# Interface mutations in a minibinder against a Burkholderiaceae bacteriophage protein

Target, a bacteriophage protein from Burkholderiaceae (possibly a single domain): MEGKSSCLAGPRTMLPLTHIDARDTEMTIETLAARFQKSKGQPIQLGSDTVCAMYQMPISAGGHVLRILRASAKANPVQGLRLKIGGGELLINGQILSDIVLWADNSPKEVAVSISATKDTVLKIWNVWSIGGAMNAWIGNAGMLVAETDDNIWLRCSDGIGDVDFSDLVVSVDLHSDVGSI

Starting minibinder, 74 residues: VDEEYRVVVEVSRDKNDDQNELFFTIRIYDLDGTLVLEAYLMHFYDDDEEEIETDATLILPDGKYIPLRIIVEN

The site spanned helix, strands and loops of the target. On binder strand 3, Tyr40 and Met42 formed backbone hydrogen bonds with target Gly140 and Trp138, while Phe44 rested on target Ala53, Met54 and Trp138. Binder strand 2 faced target Gln37 and Lys40, strand 4 met target Ile131, Asn136 and Ile161, and binder Asp46 formed salt bridges with target Lys84 and Lys124.

All structures and binding effects described here were computed, not measured. Each mutant was built from and compared with the reference, the best design up to that point.

## A39F+L41V

Predicted affinity was much lower. Binder Leu41 had packed against target Trp138 and Ile139, while binder Ala39 only grazed Ile139. The mutant could not be placed reliably on the target. A shorter valine may have lost packing, or phenylalanine may have crowded strand 3.

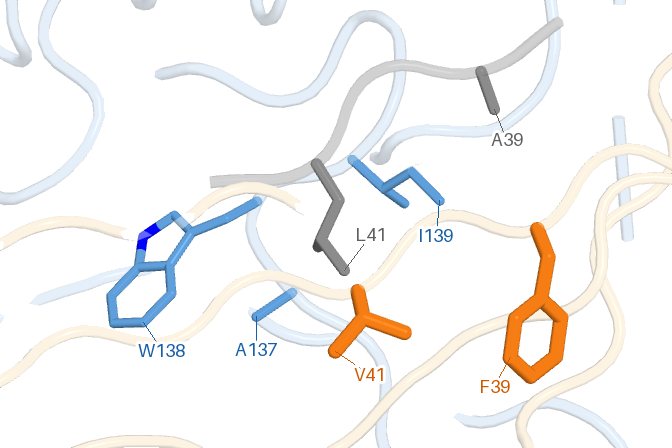
L41V and A39F overlaid on the reference pose near target Trp138 and Ile139, with old side chains gray, new ones orange and target residues blue. Each close-up shows one of several predicted models, with close polar atoms joined by dashes; a bond that most other predictions lack is treated as absent in the text.

## D14M+E49Y

This mutant was expected to be a weaker binder. Binder Met14 lay against target Lys40 as aspartate had, but Tyr49 lost the glutamate's marginal contact with target Lys84. The pose shifted, breaking the hydrogen bond from binder Gln19 to target Gly41. Removing acidic side chains near target lysines plausibly reduced charge complementarity.

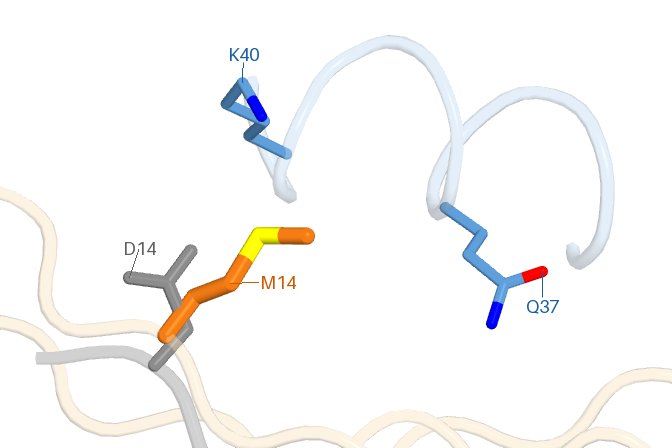
D14M beside target Gln37 and Lys40.

## V11I+Y40H

Predicted affinity was essentially unchanged, and the reference was kept. Binder position 11 made no persistent target contact with either side chain. Binder His40 preserved the tyrosine's packing against target Ala33 and Ala34 and its backbone bond to Gly140, suggesting that tyrosine itself was dispensable.

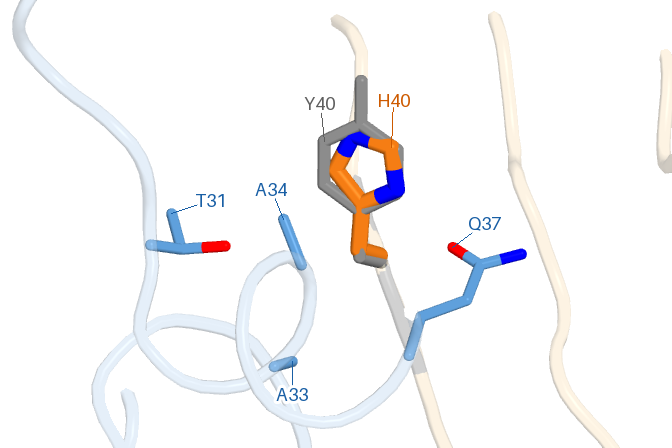
Y40H beside target Thr31, Ala33, Ala34 and Gln37.

## F23Y+Y40F+A56R

These mutations were predicted to diminish binding. Binder Phe23 had contacted target Gln37 and Lys40, Tyr40 the target helix, and Ala56, faintly, target Asn136 and Ile139. No dependable pose emerged. A long, charged arginine may have fitted poorly there, but its effect could not be separated from those of the added and removed ring hydroxyls.

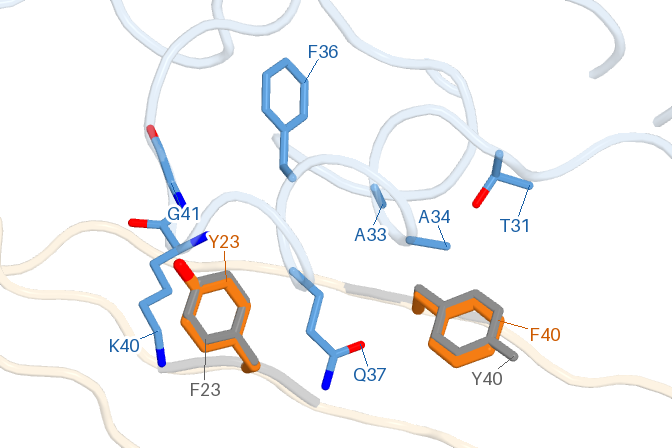
Y40F and F23Y overlaid on the reference pose near target Ala33, Ala34, Gln37 and Lys40.

## T25S+F44H+L58A

This mutant was expected to be a far weaker binder, and its placement was uncertain. Binder Thr25 and Leu58 had only brushed target Gln37 and Ile139, respectively, whereas binder Phe44 had covered target Ala53, Met54 and Trp138. Putting a more polar ring on that hydrophobic patch was a likely cause.

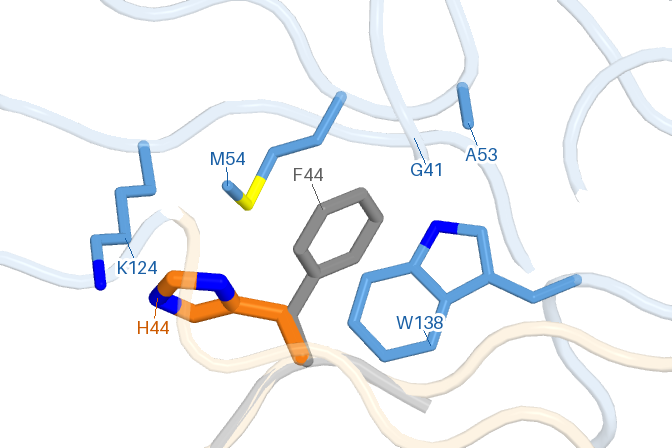
F44H overlaid on the reference pose near target Ala53, Met54 and Trp138.

## L41M

This single mutation was predicted to boost binding and was carried forward. Binder Met41 kept the leucine's contact with target Ile139 but not with Trp138, which binder Met42 picked up as the pose shifted. The flexible, unbranched methionine may have let strand 3 settle more favorably.

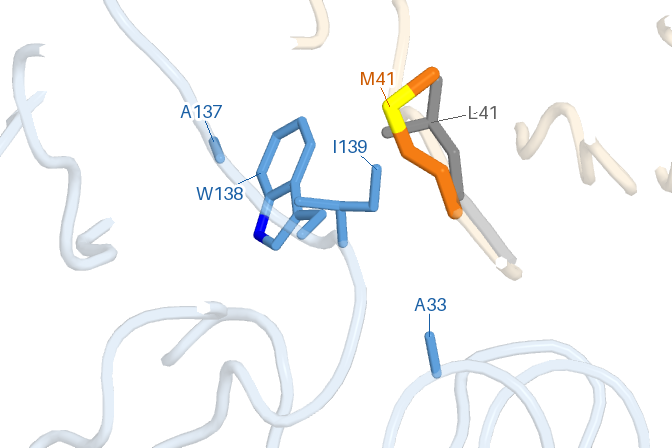
L41M beside target Ala33, Ala137, Trp138 and Ile139.

## E21K+F23L+F44L

Predicted affinity was far lower than that of the L41M reference. Binder Lys21 gained a hydrogen bond to the target Lys40 backbone, but Leu23 lost contact with target Lys40, and Leu44 with target Ala53. The backbone bond between binder Tyr40 and target Gly140 also disappeared. Poorer coverage of the hydrophobic patch, or positive charge beside a target lysine, could have been responsible.

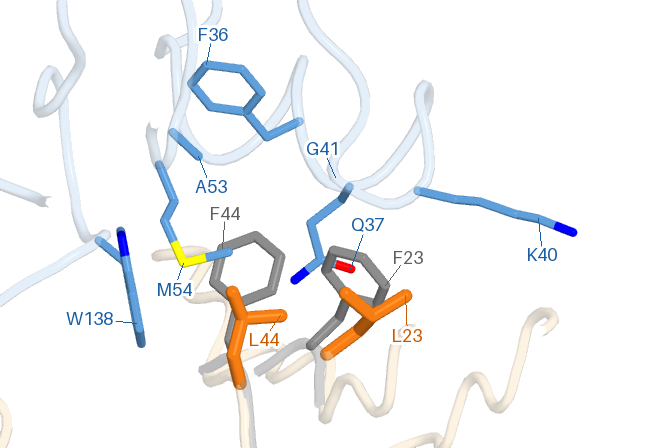
F44L and F23L beside target Gln37, Lys40, Ala53, Met54 and Trp138.

## F44E+L58A

This pair was predicted to diminish binding sharply, and no reliable complex was obtained. Binder Leu58 had made only slight contact with target Ile139. The larger cost probably came from replacing binder Phe44 with a carboxylate, which is costly to bury against nonpolar groups.

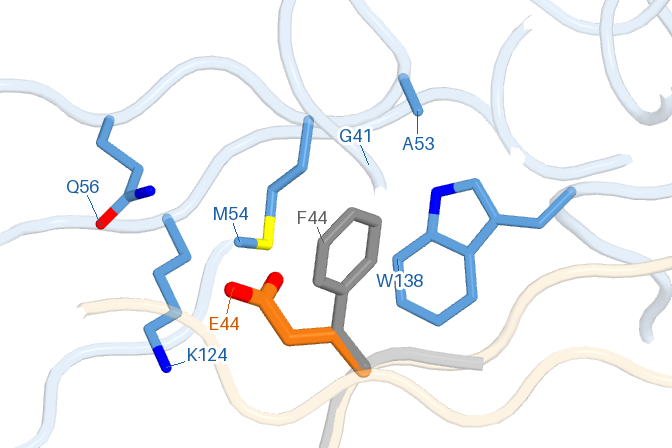
F44E overlaid on the reference pose near target Ala53, Met54, Lys124 and Trp138.

## F44Y+E49L

The mutant was expected to be a much weaker binder, and its pose was unreliable. In the reference, binder Glu49 formed a salt bridge with target Lys84, which leucine could not supply. Binder Tyr44 retained an aromatic ring but added a hydroxyl that the hydrophobic patch may not have accommodated. Either mutation could have contributed.

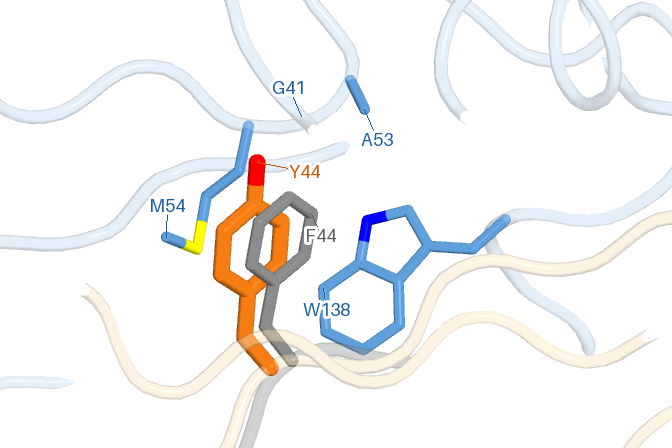
F44Y beside target Gly41, Ala53, Met54 and Trp138.

## F23L+M42L

Predicted affinity was higher, and this mutant became the reference. Binder Met42 had packed against target Phe36, Ala53 and Trp138; Leu42 instead met Ala33, Phe36 and Gln37, keeping the backbone bond to Trp138. Binder Leu23 retained target Gln37 but released Lys40. New hydrogen bonds joined the binder Phe24 backbone to target Gln37, and binder Glu21 to the target Gly41 backbone. Together, the leucines appeared to improve the fit against the helix.

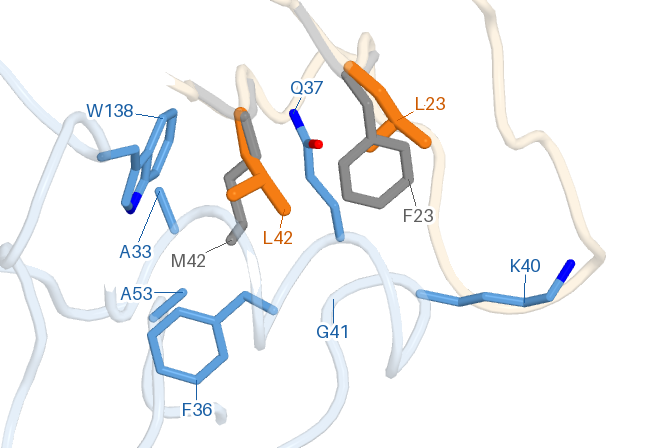
M42L and F23L beside target Ala33, Phe36, Gln37 and Trp138.

## E21Y+F24Y+F44Q

These mutations were predicted to diminish binding greatly. Binder Tyr24 kept the backbone bond to target Gln37, but Tyr21 merely rested against target Gly41, without the glutamate's hydrogen bond. Binder Gln44 still reached target Met54 and Trp138 but lost Gly41 and Ala53, again suggesting that the patch favored a broad, nonpolar ring.

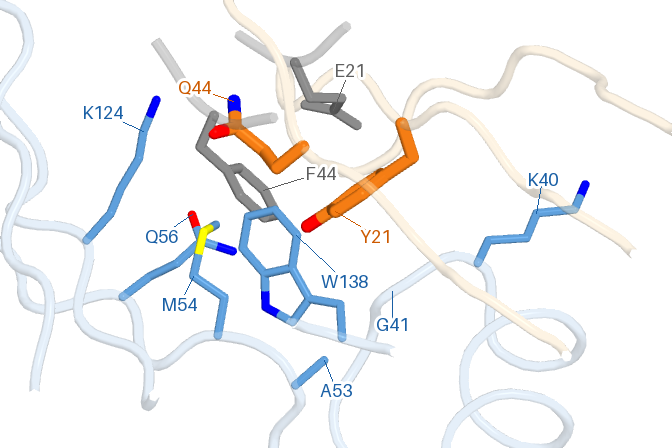
F44Q and E21Y beside target Lys40, Gly41, Ala53, Met54 and Trp138.

## E21R+A56I

Predicted affinity was much lower. Binder Ile56 gained packing against target Ile139, and Arg21 bonded to the backbone of target Lys40 instead of Gly41. However, binder Asp14 lost contact with target Lys40, and binder Gln19 lost its hydrogen bonds to target Gly41 and Gln56. The new contacts apparently did not repay those displaced.

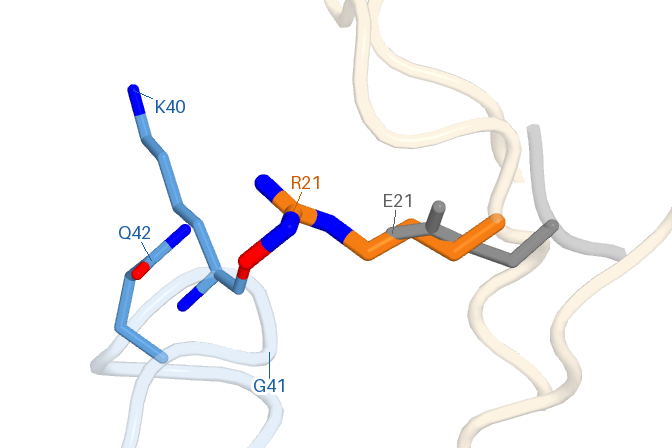
E21R beside target Lys40, Gly41 and Gln42.

## Y40A+Y65K+R69L

This mutant was expected to be a stronger binder and was adopted as the reference. Binder Ala40 gave up contact with target Gln37 but kept Ala33, Ala34 and the backbone bond to Gly140. Binder Lys65 lay against target Ile131 as tyrosine had, and position 69 stayed off the interface. The pose shifted, perhaps eased by the smaller residue facing the helix, but the contacts did not explain the gain.

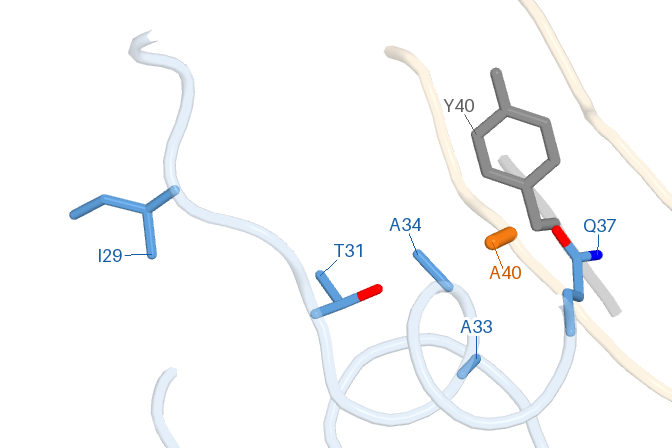
Y40A beside target Thr31, Ala33, Ala34 and Gln37.

## L23Q+L58F+K65A

This combination was predicted to diminish binding. Binder Gln23 added a hydrogen bond to the target Gln37 backbone, and Phe58 packed against target Ile139. Meanwhile, binder Ala39 lost its contact with Ile139, and Ala65 no longer reached target Ile131, although binder Ile59 now did. The lost packing, or the cost of desolvating glutamine, may have outweighed the additions.

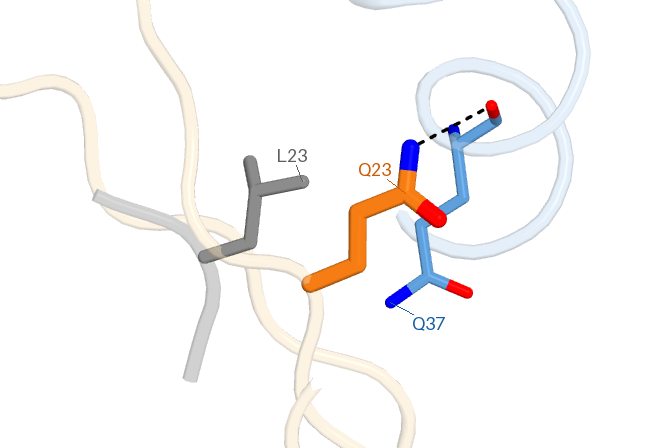
L23Q beside target Gln37.

## E21I+D55Q

Predicted affinity was higher, and both mutations were carried forward. Binder Ile21 exchanged the hydrogen bond to target Gly41 for packing against Lys40, while Gln55 only skimmed target Ala134, where aspartate had packed. In the shifted pose, binder Asn16 bonded to the target Lys40 backbone and contacted Gln42, and binder Gln19 reached target Met54. Isoleucine may have suited the lysine's aliphatic stem, though neither mutation was tested alone.

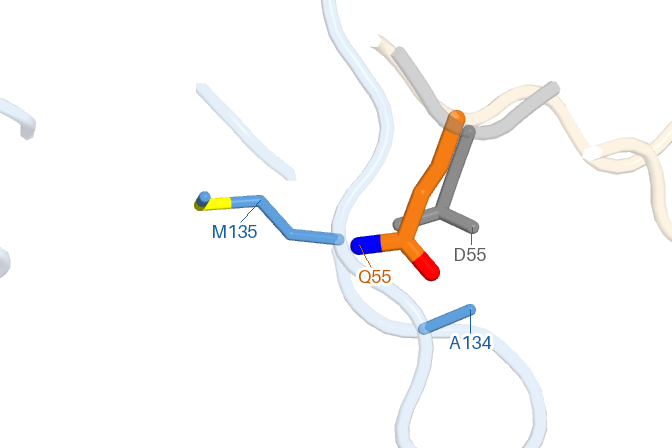
D55Q beside target Ala134 and Met135.

## L23K+H43N

Predicted affinity was about the same, so the reference was retained. Binder Lys23 packed against target Gln37 as leucine had, presumably through its methylene groups. Binder Asn43 made less contact with target Trp138 than histidine, and binder Thr57 lost a hydrogen bond to target Asn136, with little apparent net cost.

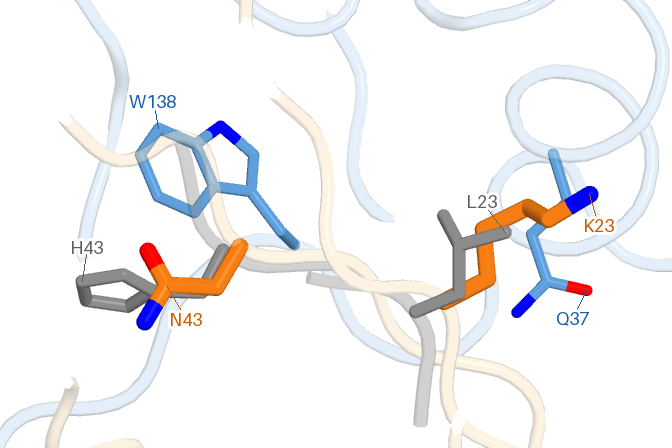
L23K and H43N beside target Gln37 and Trp138.

## F24L+I26R+L42K

This mutant was expected to be a far weaker binder and could not be positioned with confidence. Binder Leu42 had nestled against target Ala33, Phe36 and Gln37, Ile26 had grazed target Ile139, and Phe24 had bonded to target Gln37 through its backbone. Introducing charges at nonpolar positions may have disrupted the interface or the binder's own fold.

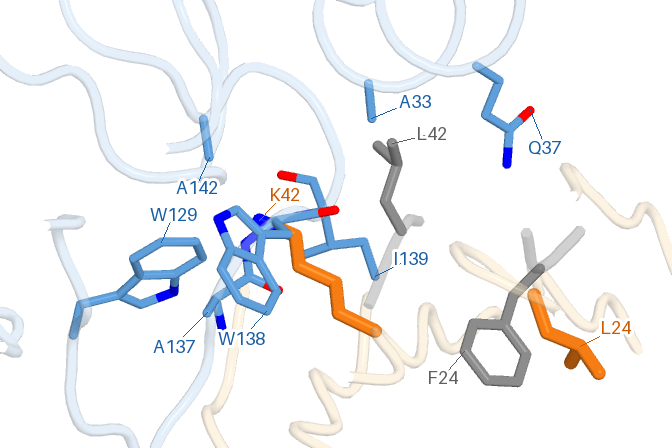
L42K and F24L overlaid on the reference pose near target Ala33, Gln37, Trp138 and Ile139.

## The resulting design and the target's preferences

The best design carried E21I+F23L+Y40A+L41M+M42L+D55Q+Y65K+R69L. Its predicted affinity was much higher than that of the starting design, and its interface was modelled with confidence.

Final sequence: VDEEYRVVVEVSRDKNDDQNILLFTIRIYDLDGTLVLEAAMLHFYDDDEEEIETQATLILPDGKKIPLLIIVEN

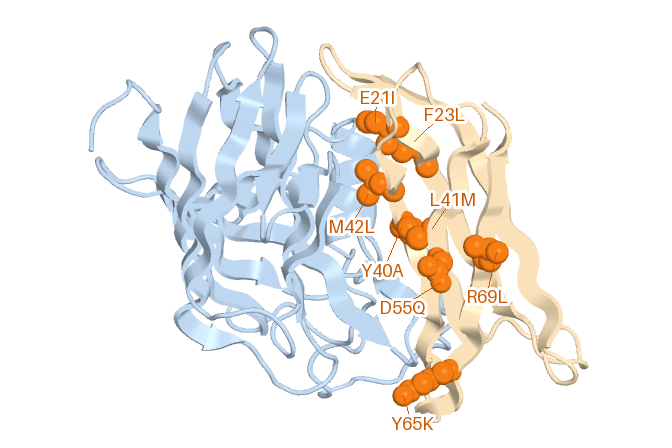
The whole final complex, with the target pale blue, the binder pale orange and side chains differing from the start as orange spheres.

The predictions favored a binder anchored by strand 3, with backbone bonds from positions 40 and 42 to target Gly140 and Trp138. Alanine sufficed at binder position 40. Methionine was preferred at 41, against target Ile139, and was the only substitution tested alone. Leucine at 42 suited the target helix, and phenylalanine at 44 suited target Ala53, Met54 and Trp138. Every mutant lacking Phe44 had much lower predicted affinity, although each carried other mutations.

Around this core, the favored binder placed aliphatic side chains at 21 and 23 against target Lys40 and Gln37, with lysine also tolerated at 23. It kept hydrogen bonds from Asn16, Gln19 and Thr57, acidic Asp46 and Glu49 near target lysines, and side chains at 59 and 65 long enough to reach target Ile161 and Ile131. The predictions disfavored combinations that replaced binder Phe44, removed the acid at 49, shortened Leu58, added bulk at 39 or 56, or introduced positive charge at 21, 26 or 42.